# Tuning a minibinder against a PIN domain-containing protein

The target is a PIN domain-containing protein from Nitrospirota.

Target sequence: MPYFYFDSTALIKRYSRERGTRIVNKLLVKRGKVILVPSQSLVELYAILANQTKKELLTRDDWYSAVFRFEQETLQGLYHFVTPTHETYLSVKELSLHHPQLRAGQLLHLALAIELKPLRLTMVSTDTALLECCRPYGIKQINPEDDQ

Starting binder: QKIFSSSSNAVAALFFFGSPEDRKERLEYLFRMLIRRLKKSGSNNEEIIKKAEEYLKKLKSADEDDLEKVIIEVSNFLYSQADVLFGFDIDDN

This is the structural model for those sequences.
Amino acid sequence: MPYFYFDSTALIKRYSRERGTRIVNKLLVKRGKVILVPSQSLVELYAILANQTKKELLTRDDWYSAVFRFEQETLQGLYHFVTPTHETYLSVKELSLHHPQLRAGQLLHLALAIELKPLRLTMVSTDTALLECCRPYGIKQINPEDDQ
Amino acid sequence: QKIFSSSSNAVAALFFFGSPEDRKERLEYLFRMLIRRLKKSGSNNEEIIKKAEEYLKKLKSADEDDLEKVIIEVSNFLYSQADVLFGFDIDDN
Repeated sequence: MPYFYFDSTALIKRYSRERGTRIVNKLLVKRGKVILVPSQSLVELYAILANQTKKELLTRDDWYSAVFRFEQETLQGLYHFVTPTHETYLSVKELSLHHPQLRAGQLLHLALAIELKPLRLTMVSTDTALLECCRPYGIKQINPEDDQ
Repeated sequence: QKIFSSSSNAVAALFFFGSPEDRKERLEYLFRMLIRRLKKSGSNNEEIIKKAEEYLKKLKSADEDDLEKVIIEVSNFLYSQADVLFGFDIDDN
């Protein structure tokens, strides 16, 4: 059973057409897959959509459609949310010493992915710094913007 | 492994994060968008437009006790109209 961890850079491609939307949509239709979403993505996705609307990269119609689609697909069980715990935040503190180039949000994604390592998950993200930091831990990677 | 137990709580939170009135307002916007797009396409959409107008009326007239049930019902209909409503080109391969 393939497990895919989507950060907000990957998740947004379902709801705002960008480079990589085609790959994200293909992953979402795979049989027997599990899509893991960090629970902070509930906040991050709305913030990204709001910022894209303010910058006029999305119309008002697009914003209403995107929010509705995300909420309906969440209710339909497309996403399995994984929530940081205090143990996750303690791991972020330790990881920051090993990865001083990563910001707090990137460290949180890495910490969650390491906690979930027994699932043999694939990290799906466009954040190349985050993806490179996954390699030492044996975490597979897909950048949906890479040549396909 | 129950690493996913929070998914049910997240779904419940999304359902309740906006007031029923705020969710109603967003749904009314989506219905107006759907009806506008169906009329603009111009063909064989009269039955769907009629259904959409009936759901919009039902949503606008729902009292406090029924509002959440109506929201679920009309949301299922709106989602069934995804190709019209969302405008994504998700079928190219």

Nothing here is measured: every structure and outcome is a prediction.

## Helix 4 and the binder's loops

Q: In trial 1, do S75→L, F86→D and N93→W tighten or loosen binding?

A: They loosen it greatly, by prediction. In the baseline (the best design so far), helix 4 sets S75 against target F68 and F86 against target S65, F68 and R69; N93 has no steady partner. The variant cannot be placed reliably. Replacing a packed ring with a charge may be costly, but the swaps cannot be separated.

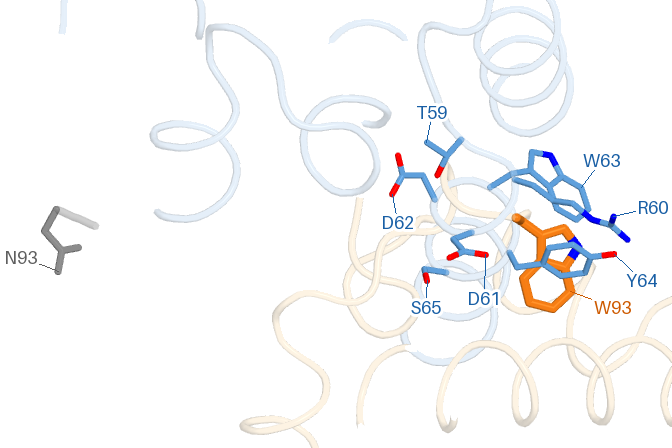
N93→W overlaid on the baseline pose near target T59 through S65, with the old side chain gray, the new one orange and target residues blue. Only one of the repeated predictions is pictured each time, with dashes for its possible hydrogen bonds; the description keeps to bonds found in a majority of the models.

Q: Trial 2 brings S6→N, L78→N and D89→S: gain, loss or neutral?

A: A large predicted loss, again without a reliable pose. Among the original loop residues, S6 makes no lasting contact and D89 only grazes target R17. L78, however, rests on target F68, where polar asparagine plausibly suits the ring less well.

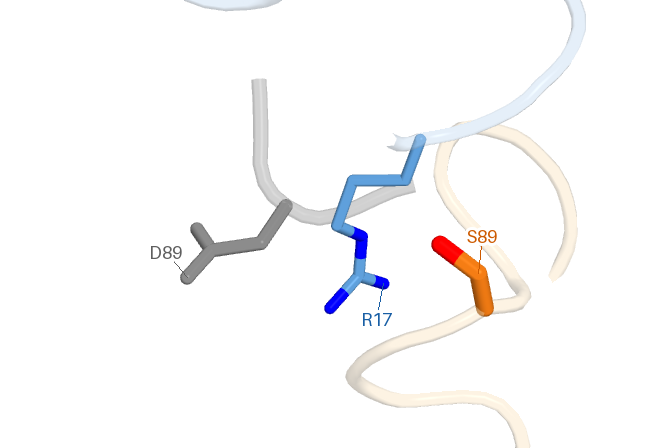
D89→S overlaid on the baseline pose beside target R17.

Q: What is the likely effect of trial 3, F4→K and R36→E?

A: Likely a loss in binding. Binder F4 covers target Y3, L36, H80 and V82; lysine trades that packing for a backbone hydrogen bond to target F81. In helix 2, E36 loses the salt bridge to target D61, as expected between like charges. The binder shifts, bringing its V11 onto target F81.

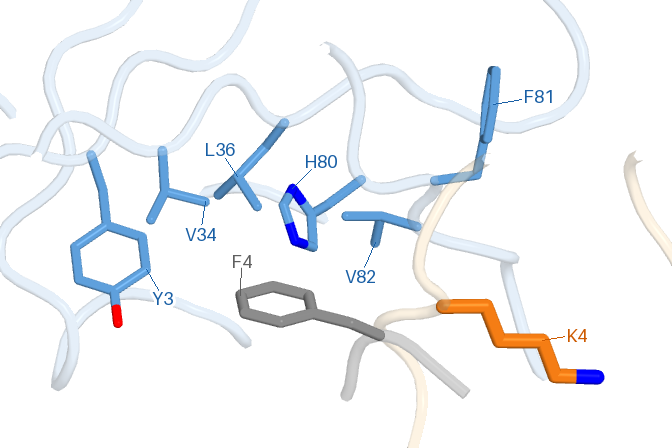
F4→K among target Y3, L36, H80, F81 and V82.

Q: True or false: trial 4, R36→M and F88→M, costs some binding.

A: True, the prediction is weaker. Uncharged M36 cannot form the bridge to target D61. Loop residue F88 lies on target R14, Y15 and R69, whereas M88 merely brushes R17. Binder F4 also leaves target L36, and binder Y29 leaves target R60.

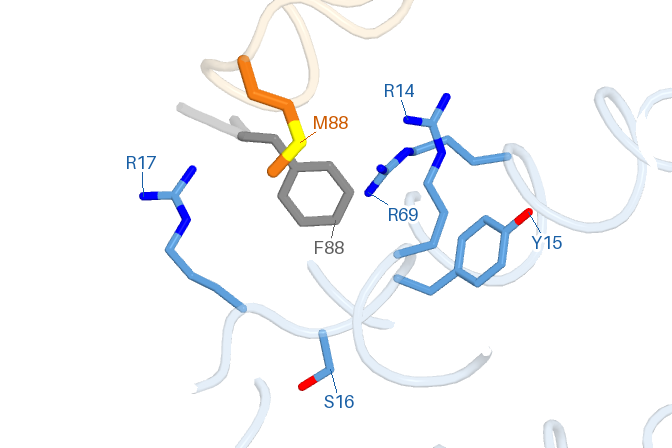
F88→M near target R14, Y15, R17 and R69.

## Helix 2 and the target face around F68

Q: Is trial 5, L30→Q, F88→I and D89→I, bad news for binding?

A: Yes, predicted binding suffers badly. Q30 still meets target Y64 and F68, though an amide may suit those rings less than leucine. I88 keeps only a glancing touch on target R17, and I89 has no steady partner. As the pose moves, binder F4, Y29 and S75 lose some packing.

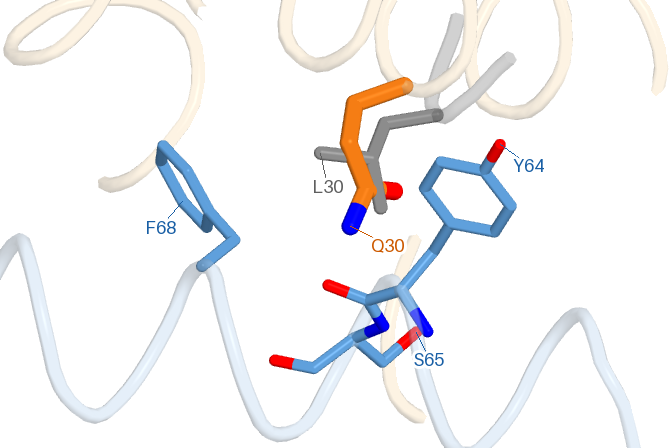
L30→Q beside target Y64, S65 and F68.

Q: With trial 6, A10→P and M33→A, would the binder hold on more firmly?

A: No, less firmly, as modelled. Binder M33 lies against target D61, which short alanine scarcely reaches. Position 10 has no steady target contact either way, but proline may disturb helix 1. The shifted binder gains a salt bridge from R37 to target D62, while F4 slips off target L36.

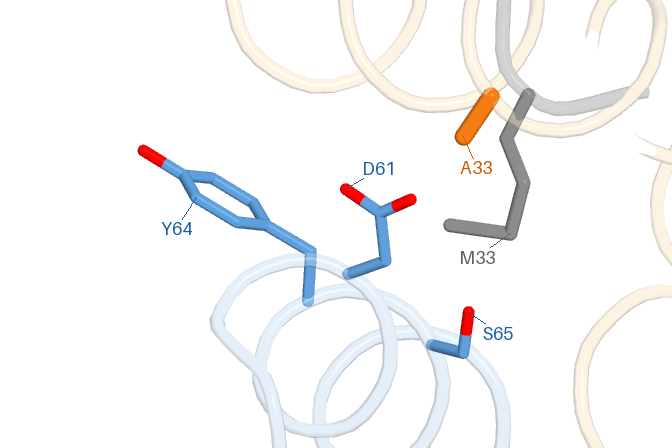
M33→A near target D61, Y64 and S65.

Q: In trial 7, do M33→I and D92→I tighten or loosen binding?

A: They loosen it, going by the prediction. I33 preserves the packing on target D61, while the tail loses D92's faint touch on target R22. The pose shifts, parting binder Y29 from target R60 but adding contacts through binder I3, R37 and F86. These exchanges do not clearly explain the loss.

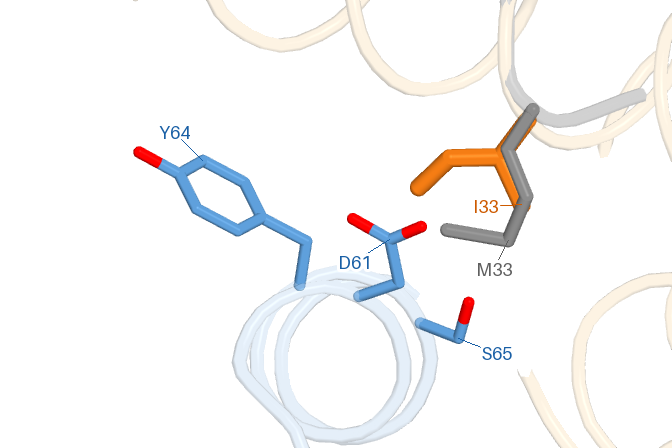
M33→I near target D61, Y64 and S65.

Q: Trial 8 pairs S6→K with R36→M: gain, loss or neutral?

A: A large computed loss. The bridge to target D61 disappears again, and K6, like serine, finds no steady partner. The binder moves, placing its F16 on target F70 and E71. Every variant lacking R36 fares worse, suggesting that its charge matters, though each carries a second swap.

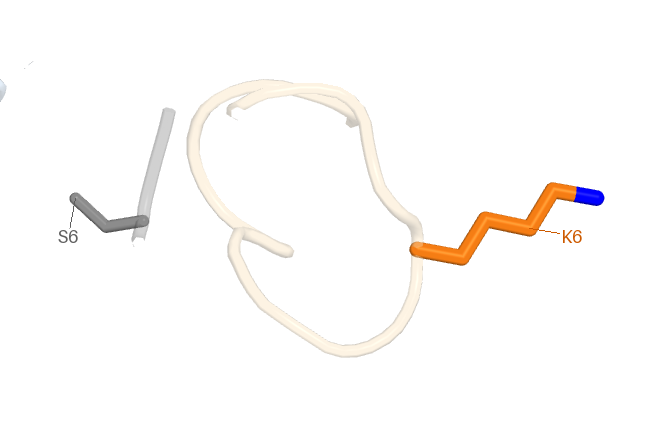
S6→K with the old binder overlaid on the new pose and no target residue near enough to draw.

Q: What is the likely effect of trial 9, F4→L, Y29→E and F88→V?

A: Likely a severe loss, with no dependable pose. All the replaced residues are aromatics touching the target. Binder Y29 packs against target R60, D61 and Y64 and hydrogen-bonds to D61; glutamate would remove the ring and could repel that aspartate.

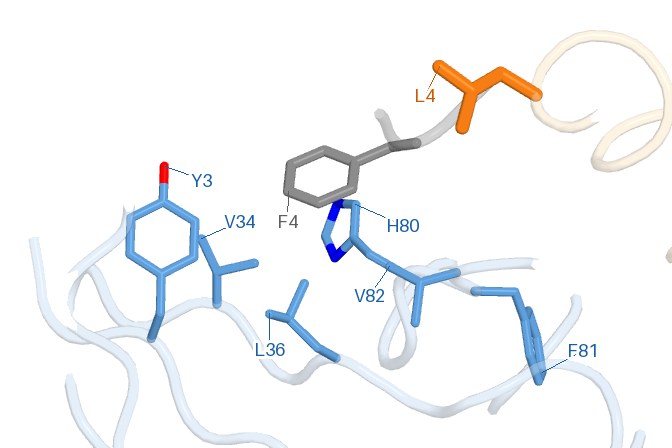
F4→L overlaid on the baseline pose among target Y3, L36, H80 and V82.

Q: True or false: trial 10, S6→Y and M33→Y, costs some binding.

A: True, and the predicted cost is large. No trustworthy complex emerges. Tyrosine might crowd the spot where binder M33 meets target D61, or disturb the loop around S6, but the contacts cannot say.

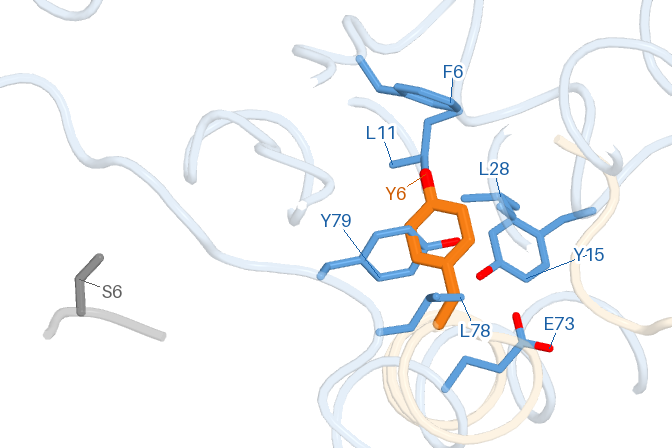
S6→Y overlaid on the baseline pose near target F6, L11, Y15 and E73.

Q: Is trial 11, S7→R, L27→E and L30→Y, bad news for binding?

A: Yes, modelled binding drops. Binder position 7 stays unengaged. E27 abandons leucine's packing on target F68, while Y30 keeps contact with target Y64 and F68 and adds hydrogen bonding to the backbone there. The pose shifts, and binder S75 and Y79 lose target F68 and E73 respectively. Extra hydrogen bonding apparently does not offset the lost packing.

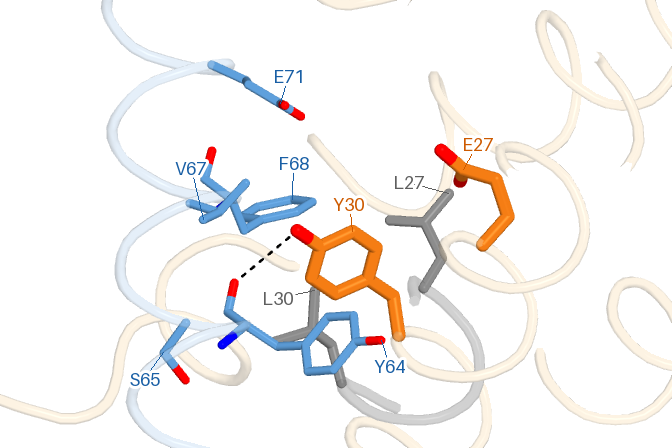
L30→Y and L27→E near target Y64, F68 and E71.

Q: With trial 12, R26→F and A82→G, would the binder hold on more firmly?

A: Yes, more firmly by prediction, and this becomes the baseline. Binder R26 packs on target W63 and Y64 and forms a salt bridge with E71. Phenylalanine gives up the bridge but extends the packing to target V67 and F68, plausibly a better match for this hydrophobic patch. Binder F15 also reaches target L42 and Y46. Position 82 in helix 4 has no steady contact either way, though its swap may contribute indirectly.

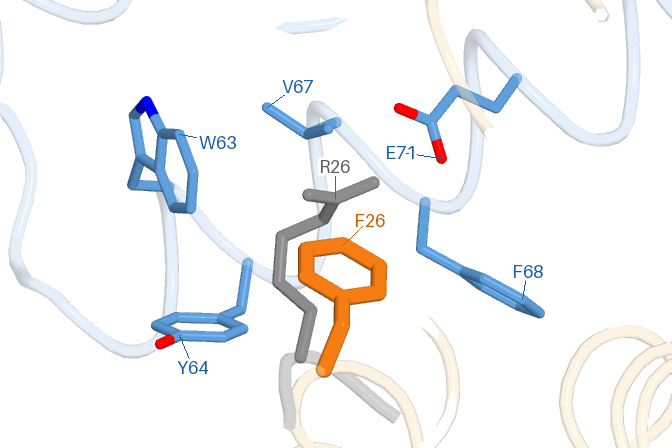
R26→F among target W63, Y64, V67, F68 and E71.

## The outer loops, helix 1 and helix 2

Q: In trial 13, do F4→M and I90→T tighten or loosen binding?

A: Neither, by prediction, so the baseline stays. In this baseline, binder F4 only skims target V82, T85 and L116, perhaps leaving little to lose; M4 makes a backbone hydrogen bond with target F81. T90 drops isoleucine's contact with target R69. As the pose shifts, binder F17 reaches target Y46, while F15 leaves it and L42.

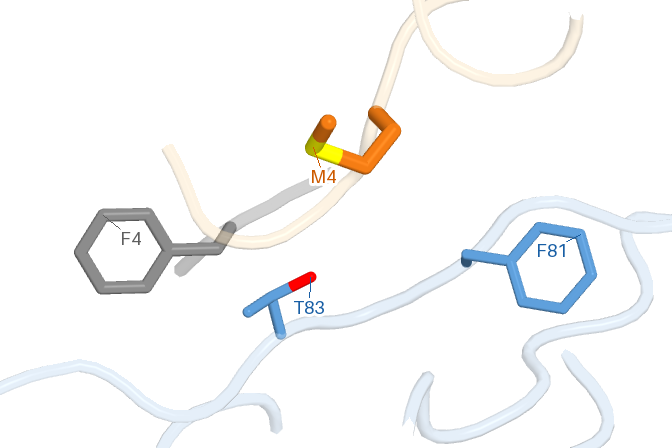
F4→M near target F81 and T83, with the old binder overlaid on the new pose.

Q: Trial 14 tries Q1→S and S61→N: gain, loss or neutral?

A: Predicted neutral, and neither swap is kept. Unlike glutamine, S1 hydrogen-bonds to target E115, and binder K2 and F4 form backbone bonds with target T83 and F81. Position 61 in helix 3 remains unengaged. Binder F15 again leaves target L42 and Y46, so gains and losses may cancel.

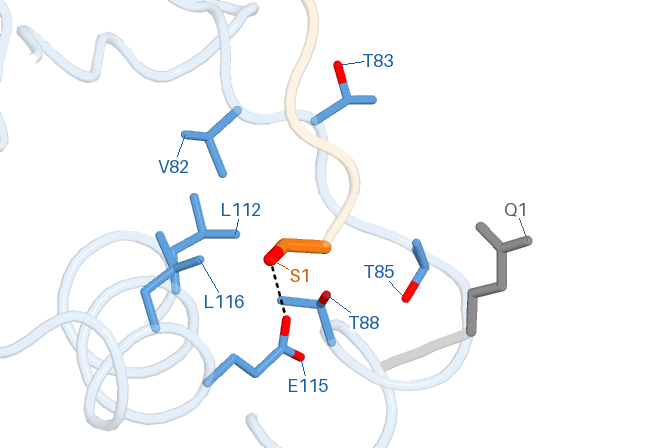
Q1→S near target T83, E115 and L116, with the old binder overlaid on the new pose.

Q: What is the likely effect of trial 15, F15→E, L30→V and F88→V?

A: Likely a gain, and all are carried into the baseline. Yet each sheds contacts: E15 leaves target L42, V43 and Y46; V30 keeps target F68 but loses Y64; V88 leaves target R17. Binder R37 and S75 also lose target D61 and F68 respectively. Meanwhile, binder F17 settles on target E71 and T74, and M33 reaches target S65. Repacking may help, but the contacts explain the gain only partly.

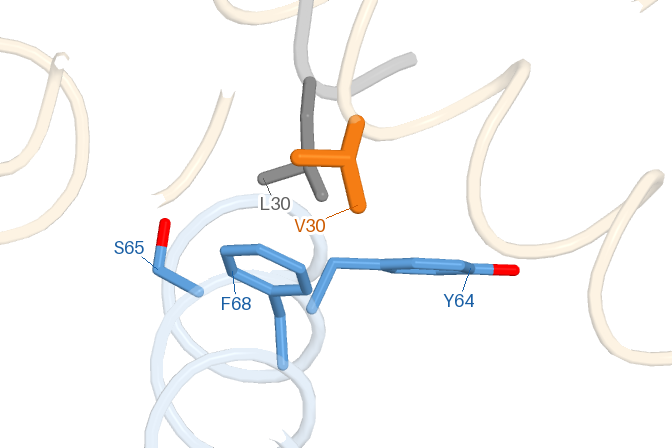
L30→V beside target Y64, S65 and F68.

Q: True or false: trial 16, F16→Y and M33→I, costs some binding.

A: False; predicted binding is about the same, and the baseline stands. Y16 packs on target L42 just as phenylalanine does. I33 retains target D61 but not S65, while binder F26 and Y29 lose some packing. Isoleucine seems tolerable here, so trial 7's loss may reflect D92→I or the earlier baseline.

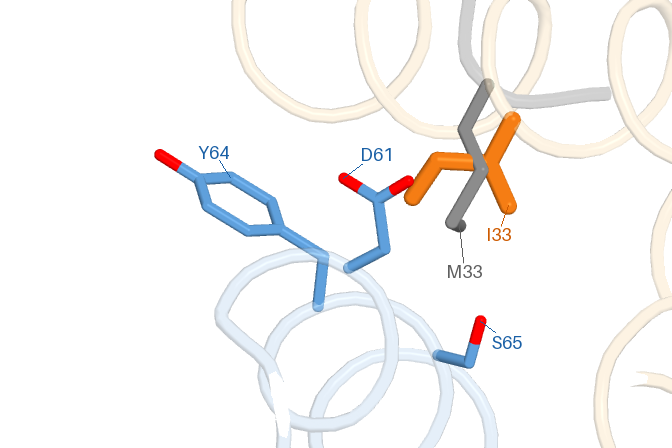
M33→I beside target D61, Y64 and S65.

## The whole interface

The best design comes from trial 15 and carries F15→E, R26→F, L30→V, A82→G and F88→V. It has a confidently modelled interface and far better predicted binding than the start.

Final binder: QKIFSSSSNAVAALEFFGSPEDRKEFLEYVFRMLIRRLKKSGSNNEEIIKKAEEYLKKLKSADEDDLEKVIIEVSNFLYSQGDVLFGVDIDDN

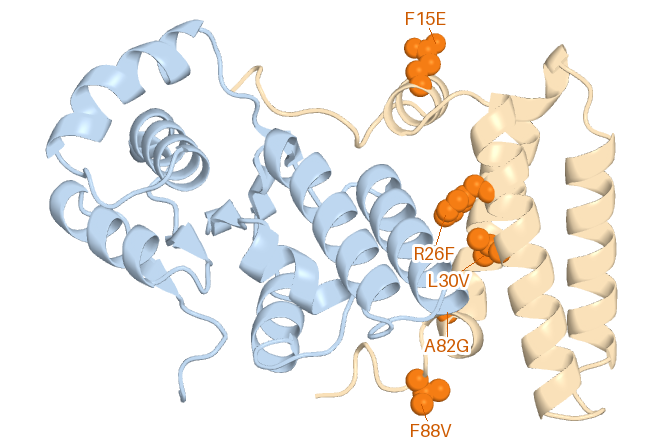
The final complex, with the target pale blue, the binder pale orange and side chains differing from the start as orange spheres.

Since swaps always come in groups, lessons about single positions are inferences. The predictions favor a hydrophobic cradle for target F68, built from binder F26, L27, V30, L78, Y79, L85 and F86, with an aromatic at 26 also covering target W63, Y64 and V67. Beside it, they favor Y29's ring and hydroxyl near target D61, a medium-sized nonpolar residue at 33, and a positive charge at 36.

Around this core, the final model has salt bridges from binder R23 to target E71, R37 to target D62, and D91 to target R14 and R69. Nonpolar binder I3, F4, F16 and F17 add outer packing, while the rings at 15 and 88 appear dispensable in the final setting.

The predictions argue against polar or charged replacements around target F68, acids facing target D61, and either alanine or tyrosine at binder position 33.